The target is a DUF5348 domain-containing protein from Alicyclobacillus.

Target sequence: MQRAVLRYLKEYDRWVAEVGEEMFSLHCGEGFELHMGRRKVPCRIEMGRTWYVIMEDIPLVLMQNRTYRISIDL

Starting nanobody, numbered sequentially along the chain: QVQLVESGGGLVQAGGSLRLSCAASGFTNTDLLMRWYRQAPGKEREWVAAINYNSGKTYYADSVKGRFTISRDNAKNTVYLQMNSLKPEDTAVYYCNVLEMLTPDRMRAYWGQGTQVTVSA

Co-folded model of the target and the binder:
Amino acid sequence: MQRAVLRYLKEYDRWVAEVGEEMFSLHCGEGFELHMGRRKVPCRIEMGRTWYVIMEDIPLVLMQNRTYRISIDL
Amino acid sequence: QVQLVESGGGLVQAGGSLRLSCAASGFTNTDLLMRWYRQAPGKEREWVAAINYNSGKTYYADSVKGRFTISRDNAKNTVYLQMNSLKPEDTAVYYCNVLEMLTPDRMRAYWGQGTQVTVSA
Repeated sequence: MQRAVLRYLKEYDRWVAEVGEEMFSLHCGEGFELHMGRRKVPCRIEMGRTWYVIMEDIPLVLMQNRTYRISIDL
Repeated sequence: QVQLVESGGGLVQAGGSLRLSCAASGFTNTDLLMRWYRQAPGKEREWVAAINYNSGKTYYADSVKGRFTISRDNAKNTVYLQMNSLKPEDTAVYYCNVLEMLTPDRMRAYWGQGTQVTVSA
């Protein structure tokens, strides 16, 4: 797993994992760990009418104007 | 090699206008998203506007809608940011940024060195 910054690109309607100068699109069903302070919480990204994540079995919509620290296999 | 060179920054009074330019060179790919960001002292870098190189579709942050206009001259590989009705809170270093689509799933970002915009009351 690599550390990345999770970011929304509204121009492409995508969430991307940013590592240095490169960005990698997340696909529906892809898993990652969301960093919440010292905790790492398992998540999976999904696409219904809009993008959402499943965080410990709870569907949540991430704020598109924020970035998030994650760990992900690219 | 890819280069981004910003120009057009300066000092202006509130209510004034400035036009920023970003000259891009070294890209062989036209699948580009060309963007402006800004960073005020002590604040995080903030997205301002974007334009898709091919489609010309434009995007704006809410804080600048109606005041700023992004445009492009594809023959010159240059993006412009026309900034009107400037406010002191627009004071920042403005950065040109380009996202290049390398594959359907992989992009690369390029950053310029920035140009200072200062808006006095």

All structures and effects on binding below are computed predictions, not measurements.

## Variant 1

The reference, meaning the best design so far, is initially the starting nanobody. Its CDR3 residue L99 rests against target M23. Does L99K leave predicted binding unchanged?

Result: No, it falls sharply, and the model cannot place the binder reliably. Lysine's charge probably suits this hydrophobic spot poorly.

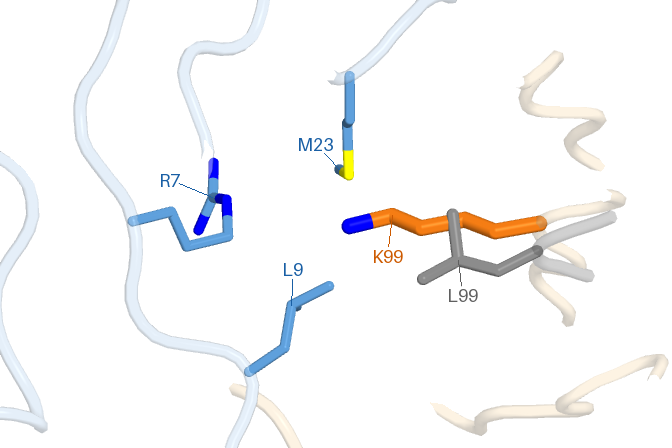
L99K overlaid on the reference pose near target R7, L9 and M23, with the old side chain gray, the new orange and target residues blue. Dashes in these pictures mark polar contacts in a single prediction; a bond that most other predictions lack is treated as absent in the text.

## Variant 2

Binder R106 and R108 form salt bridges with target E22, which L102 grazes, while Y59 lies against target E11. Do Y59L, L102M, R106K and R108A cost any predicted binding?

Result: Yes, a great deal. L59 still meets E11 and K106 keeps its bridge, but M102 makes no lasting contact and A108 only brushes target E21 and E22. Removing a positive charge beside these glutamates may contribute.

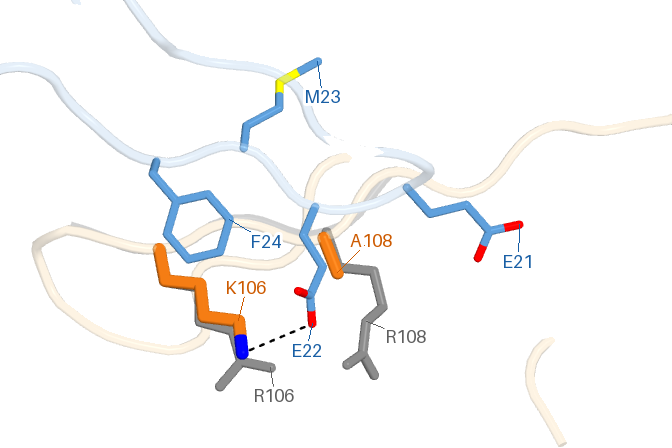
R106K and R108A beside target E21, E22 and F24.

## Variant 3

In CDR1, D31 has no stable contact and R35 skims target L9, E11 and M23; L99 meets M23. Would one anticipate a drop in predicted binding with D31N, R35N and L99I?

Result: Yes, weaker binding is predicted. I99 adds target L9 and N31 grazes target Y12, but N35 touches nothing consistently. Contacts come and go elsewhere, suggesting a shifted fit.

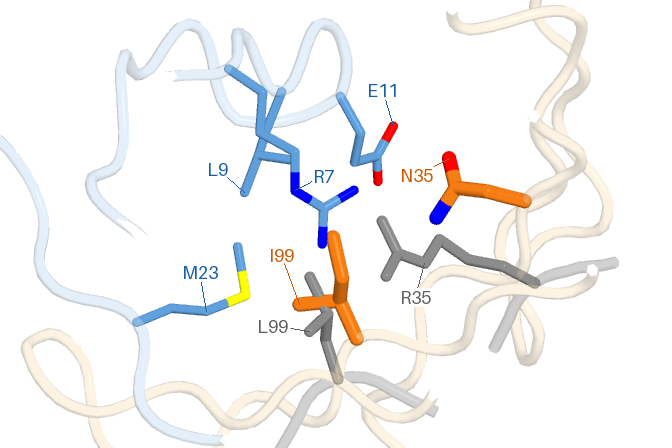
L99I and R35N near target L9, E11 and M23.

## Variant 4

Binder D105 hydrogen-bonds to target S25 and H27. M107 lies against target L9, Y12, V16 and M23, pairing backbones with M23, and R108 bridges to target E22. Do D105G, M107P and R108F leave computed binding unchanged?

Result: No, it drops steeply, with no dependable pose. Proline lacks a backbone NH and could disrupt the pairing, though the other substitutions also remove polar groups.

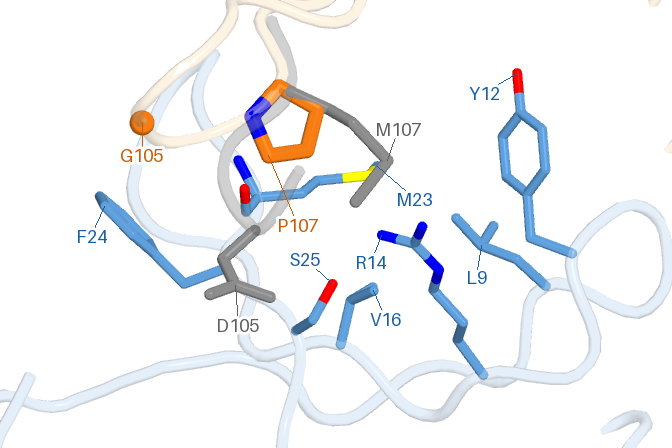
M107P and D105G overlaid on the reference pose near target Y12, M23 and S25.

## Variant 5

Binder A109 pairs backbones with target E21. Does A109Q cost anything in modelled binding?

Result: No, it gains, and this variant becomes the reference. Q109 keeps the pairing, leans on E21 and hydrogen-bonds to target E18. Its longer, neutral side chain likely helps by offering a donor to an acid that alanine cannot reach.

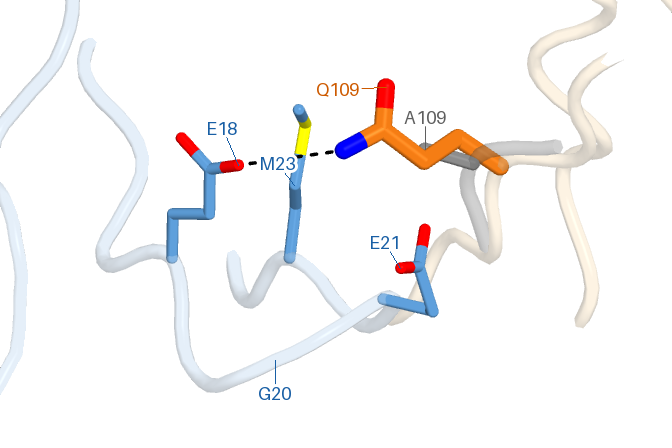
A109Q beside target E18 and E21.

## Variant 6

Binder M101 rests on target Y12, D105 bonds to target S25 and H27, and R108 bridges to target E22. Would one expect M101R, D105T and R108G to weaken binding?

Result: Yes, weaker binding is expected. R101 hardly reaches Y12, T105 keeps only the backbone bond to S25, and G108 has no salt bridge. Any of these losses could matter.

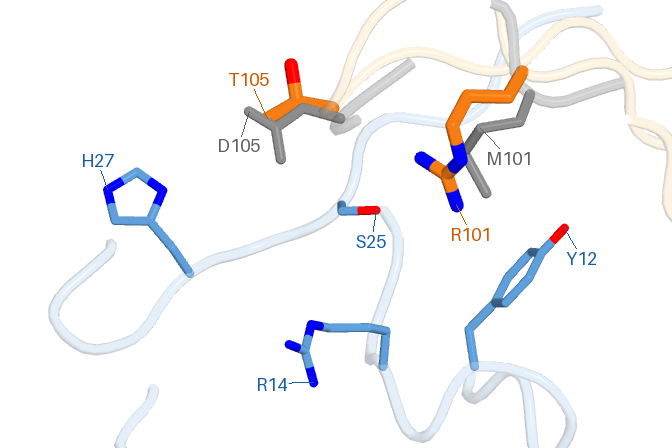
D105T and M101R near target Y12, S25 and H27.

## Variant 7

In the reference, M107 contacts target L9, Y12 and M23. Does M107Y leave predicted binding unchanged?

Result: Yes, essentially, so the reference stays. Y107 keeps Y12, M23 and the backbone pairing, exchanging L9 for target V16. The ring seems to cover this hydrophobic patch about as well as methionine.

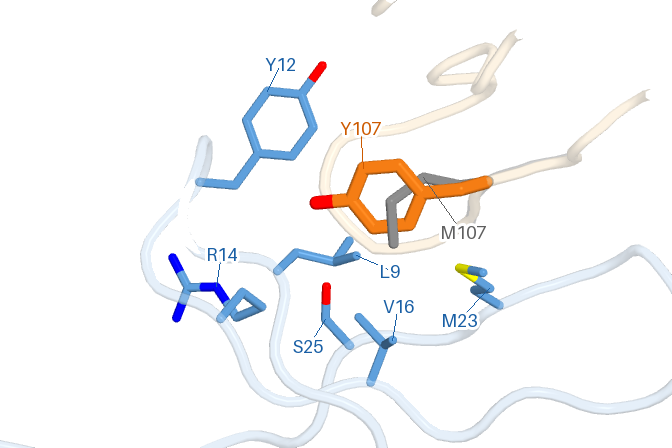
M107Y among target L9, Y12, V16 and M23.

## Variant 8

Binder Y53 and T103 make no lasting contact; M101 and M107 both meet target Y12. Do Y53R, M101Q, T103S and M107Y cost any computed binding?

Result: No, computed binding rises, and all four carry forward. Y107 now spans target L9, Y12, V16 and M23, while Q101 just grazes Y12 and R53 and S103 stay clear. Since M107Y alone was neutral, its companions presumably matter, but the contacts do not show how.

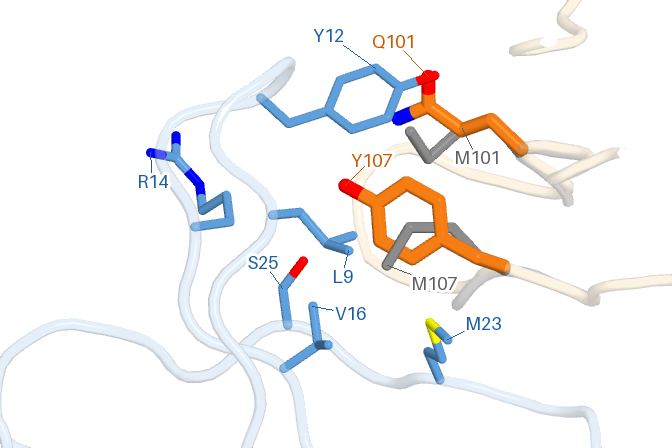
M107Y and M101Q near target L9, Y12, V16 and M23.

## Variant 9

Binder Y59 touches target E11, L99 meets target L9 and M23, and D105 holds target S25 and H27. Would one anticipate a drop in modelled binding with Y59H, L99F and D105H?

Result: Yes, much weaker binding is predicted, and no convincing pose emerges. Bulky rings at 99 and 105 might crowd the interface, but neither is tested alone.

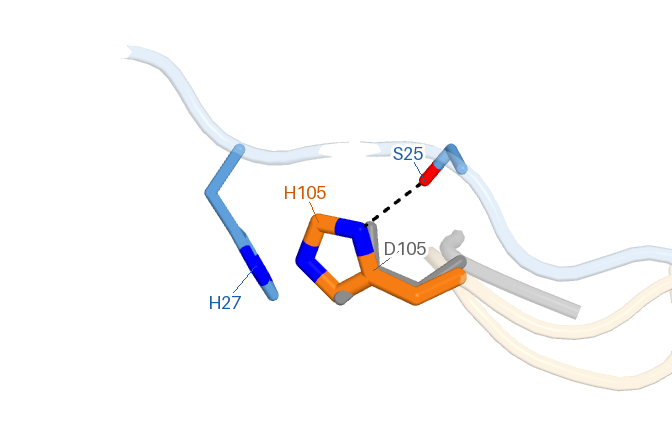
D105H beside target S25 and H27.

## Variant 10

Binder R35 only skims target L9. Does R35I leave modelled binding unchanged?

Result: No, it goes down. I35 brushes target R7 and E11, and binder Y37 and N97 gain hydrogen bonds to R7. These contacts do not explain the decline; arginine's charge may complement the acidic surface nearby.

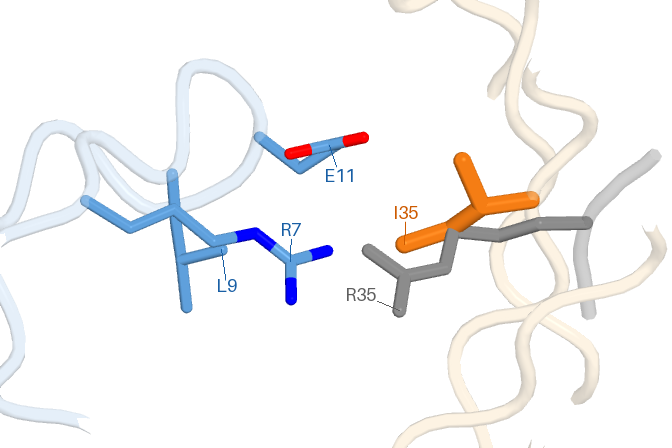
R35I near target R7, L9 and E11.

## Variant 11

Binder Q101 grazes target Y12, D105 bonds to target H27, Y107 covers the hydrophobic patch, and Q109 bonds to target E18. Do Q101F, D105T, Y107S and Q109D cost any predicted binding?

Result: Yes, heavily, and the binder's placement becomes uncertain. Serine probably leaves the patch bare, and aspartate may repel target E18 and E21.

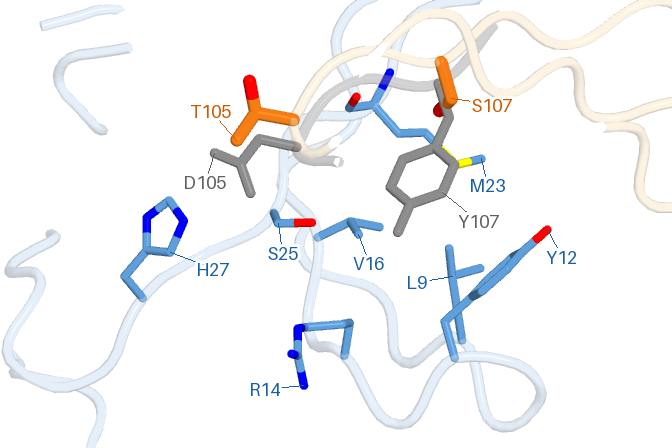
Y107S and D105T overlaid on the reference pose near target Y12, M23 and H27.

## Variant 12

Binder N29 has no stable contact, Y107 covers the patch around target M23, and Q109 bonds to target E18. Would one expect N29S, Y107G and Q109I to weaken binding?

Result: Yes, far weaker binding is expected. S29 stays clear, G107 retains only its backbone bond, and I109 meets E18 and M23 without the side-chain hydrogen bond. Backbone pairing alone appears insufficient.

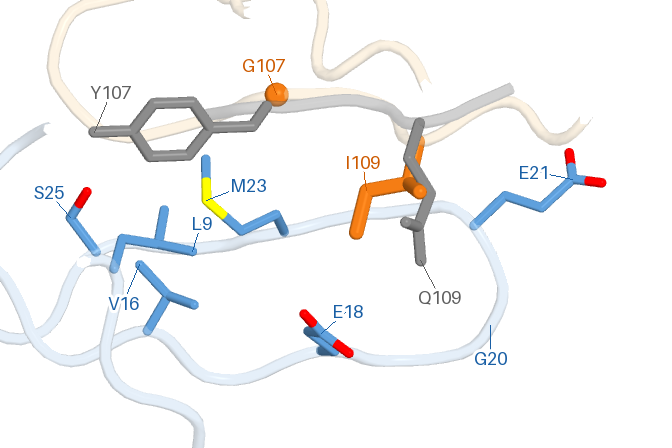
Y107G and Q109I near target V16, E18 and M23.

## Variant 13

Binder Y59 meets target E11, D105 bonds to target H27, and Y107 spans target L9, Y12, V16 and M23. Do Y59T, D105Q and Y107L leave computed binding unchanged?

Result: No, it falls sharply. T59 keeps E11, but Q105 loses H27 and L107 misses L9 and V16. Leucine may be too short to cover the patch.

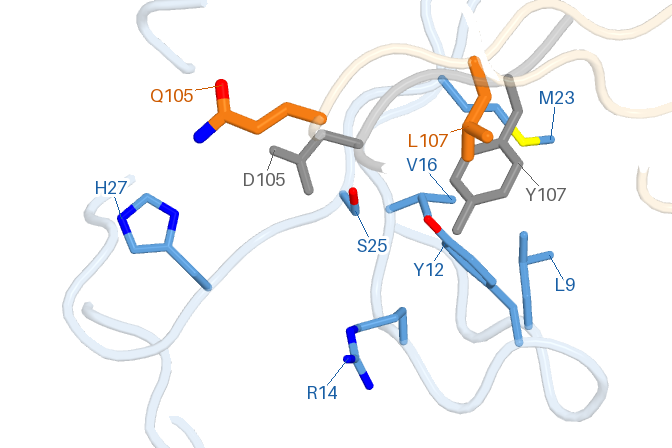
Y107L and D105Q near target L9, V16 and H27.

## Variant 14

Binder L99 and Y107 both contact target L9 and M23, and D105 holds target H27. Do L99D, D105G and Y107I cost any modelled binding?

Result: Yes, some is lost. D99 swaps its packing for a hydrogen bond to target Y12, G105 releases H27, and I107 reaches only Y12 and M23. The new bond, and a salt bridge from binder R35 to target E11, apparently cannot compensate.

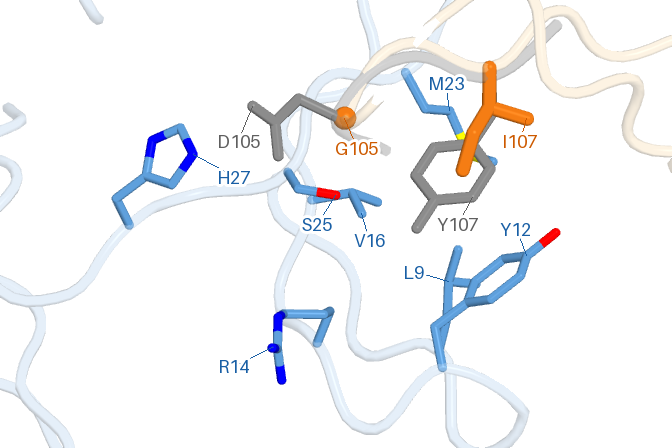
Y107I and D105G near target Y12, M23 and H27.

## Variant 15

Binder D105 bonds to target H27, R106 lies on target F24, Y107 covers the patch, and Q109 bonds to target E18. Would one anticipate a drop in computed binding with D105S, R106Y, Y107I and Q109H?

Result: Yes, much weaker binding is predicted. S105, Y106 and H109 hydrogen-bond to target H27, E22 and the G20 backbone, respectively. However, the E18 bond disappears, I107 misses target L9 and V16, and two charges are gone, which together may outweigh the gains.

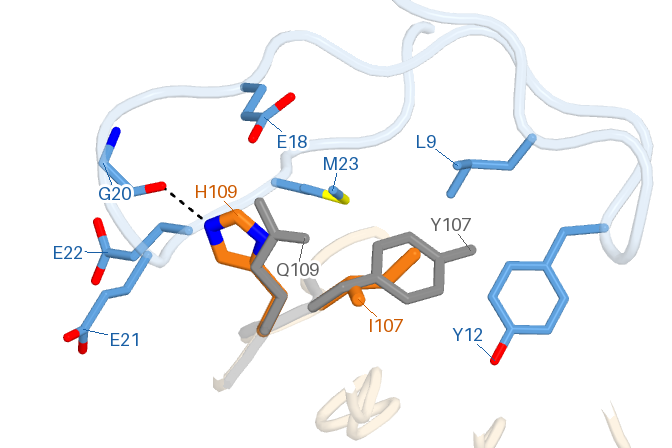
Y107I and Q109H near target L9, E18, G20 and M23.

## Variant 16

Binder Q109 bonds to target E18 and leans on target E21. Does Q109M leave predicted binding unchanged?

Result: No, it goes down. M109 keeps the backbone pairing and meets target M23, but loses E18. Methionine is similar in length, so glutamine's amide is probably what counts.

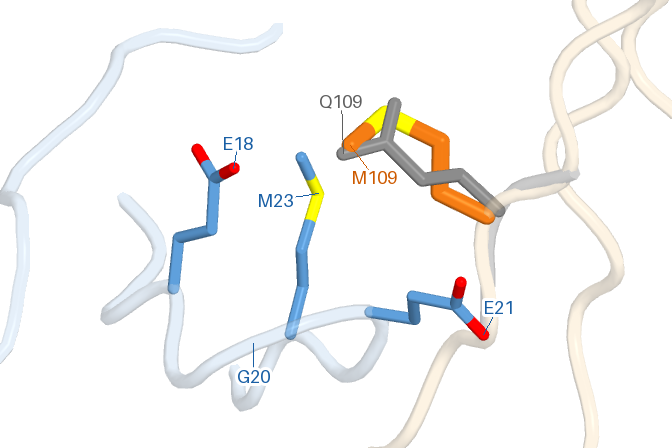
Q109M near target E18, E21 and M23.

## Variant 17

Binder Q101 and P104 graze target Y12 and S25, respectively; D105 and Q109 bond to target H27 and E18. Do Q101M, P104Y, D105T and Q109M cost any computed binding?

Result: Yes, a large amount. M101 settles on Y12 and Y104 bonds to target R14, but the hydrogen bonds to H27 and E18 vanish, and Y107 loses target L9 and V16. Those losses likely dominate.

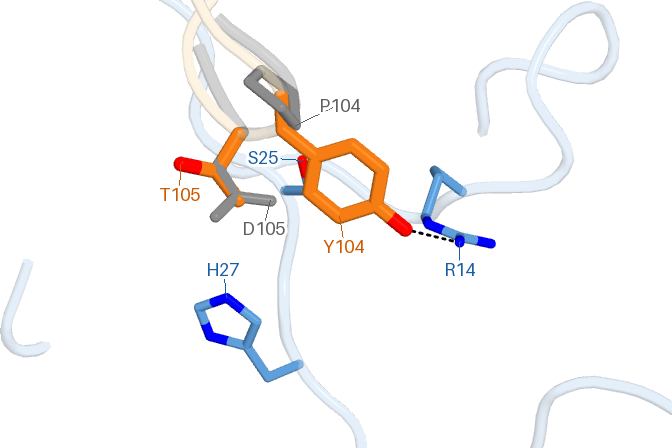
D105T and P104Y near target R14, S25 and H27.

## Variant 18

Binder T30 and M34 in CDR1 and N52 in CDR2 make no lasting target contact. Would one expect T30S, M34L and N52L to weaken binding?

Result: No, better binding is expected, making this the reference. L52 and binder L33 now rest against target Y12, while S30 and L34 stay clear. Nonpolar cover for that ring is a plausible cause, though N52L is not tested alone.

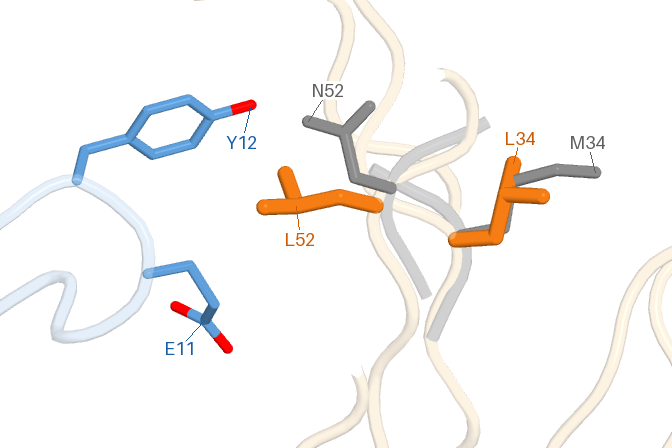
N52L and M34L near target E11 and Y12.

## What the predictions favor

Variant 18 is the best overall, with far better predicted binding than the start. It carries T30S, M34L, N52L, Y53R, M101Q, T103S, M107Y and A109Q.

Final sequence: QVQLVESGGGLVQAGGSLRLSCAASGFTNSDLLLRWYRQAPGKEREWVAAILRNSGKTYYADSVKGRFTISRDNAKNTVYLQMNSLKPEDTAVYYCNVLEQLSPDRYRQYWGQGTQVTVSA

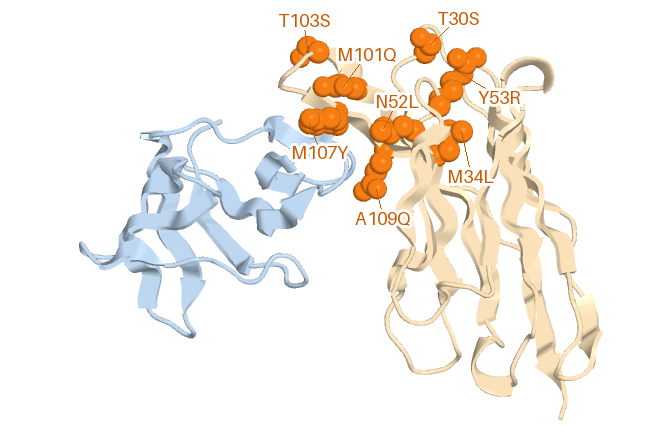
The final complex, with the target pale blue, the binder pale orange and changed side chains as orange spheres.

The predictions favor a CDR3 whose positions 105, 107 and 109 pair backbones with target S25, M23 and E21. Position 107 suits a long or aromatic side chain, methionine or tyrosine, over target L9, Y12, V16 and M23. Leucine at 99 adjoins it, and leucines at 33 and 52 cover Y12.

Around this core, the favored binder residues are D105 facing target H27, R106 and R108 facing target E22, and Q109 bonding to target E18. R35 is worth keeping despite its sparse contacts.

Single substitutions argue against lysine at 99, isoleucine at 35 and methionine at 109. Combined substitutions suggest, less firmly, avoiding small, branched or proline residues at 107 and replacements for D105 or R108.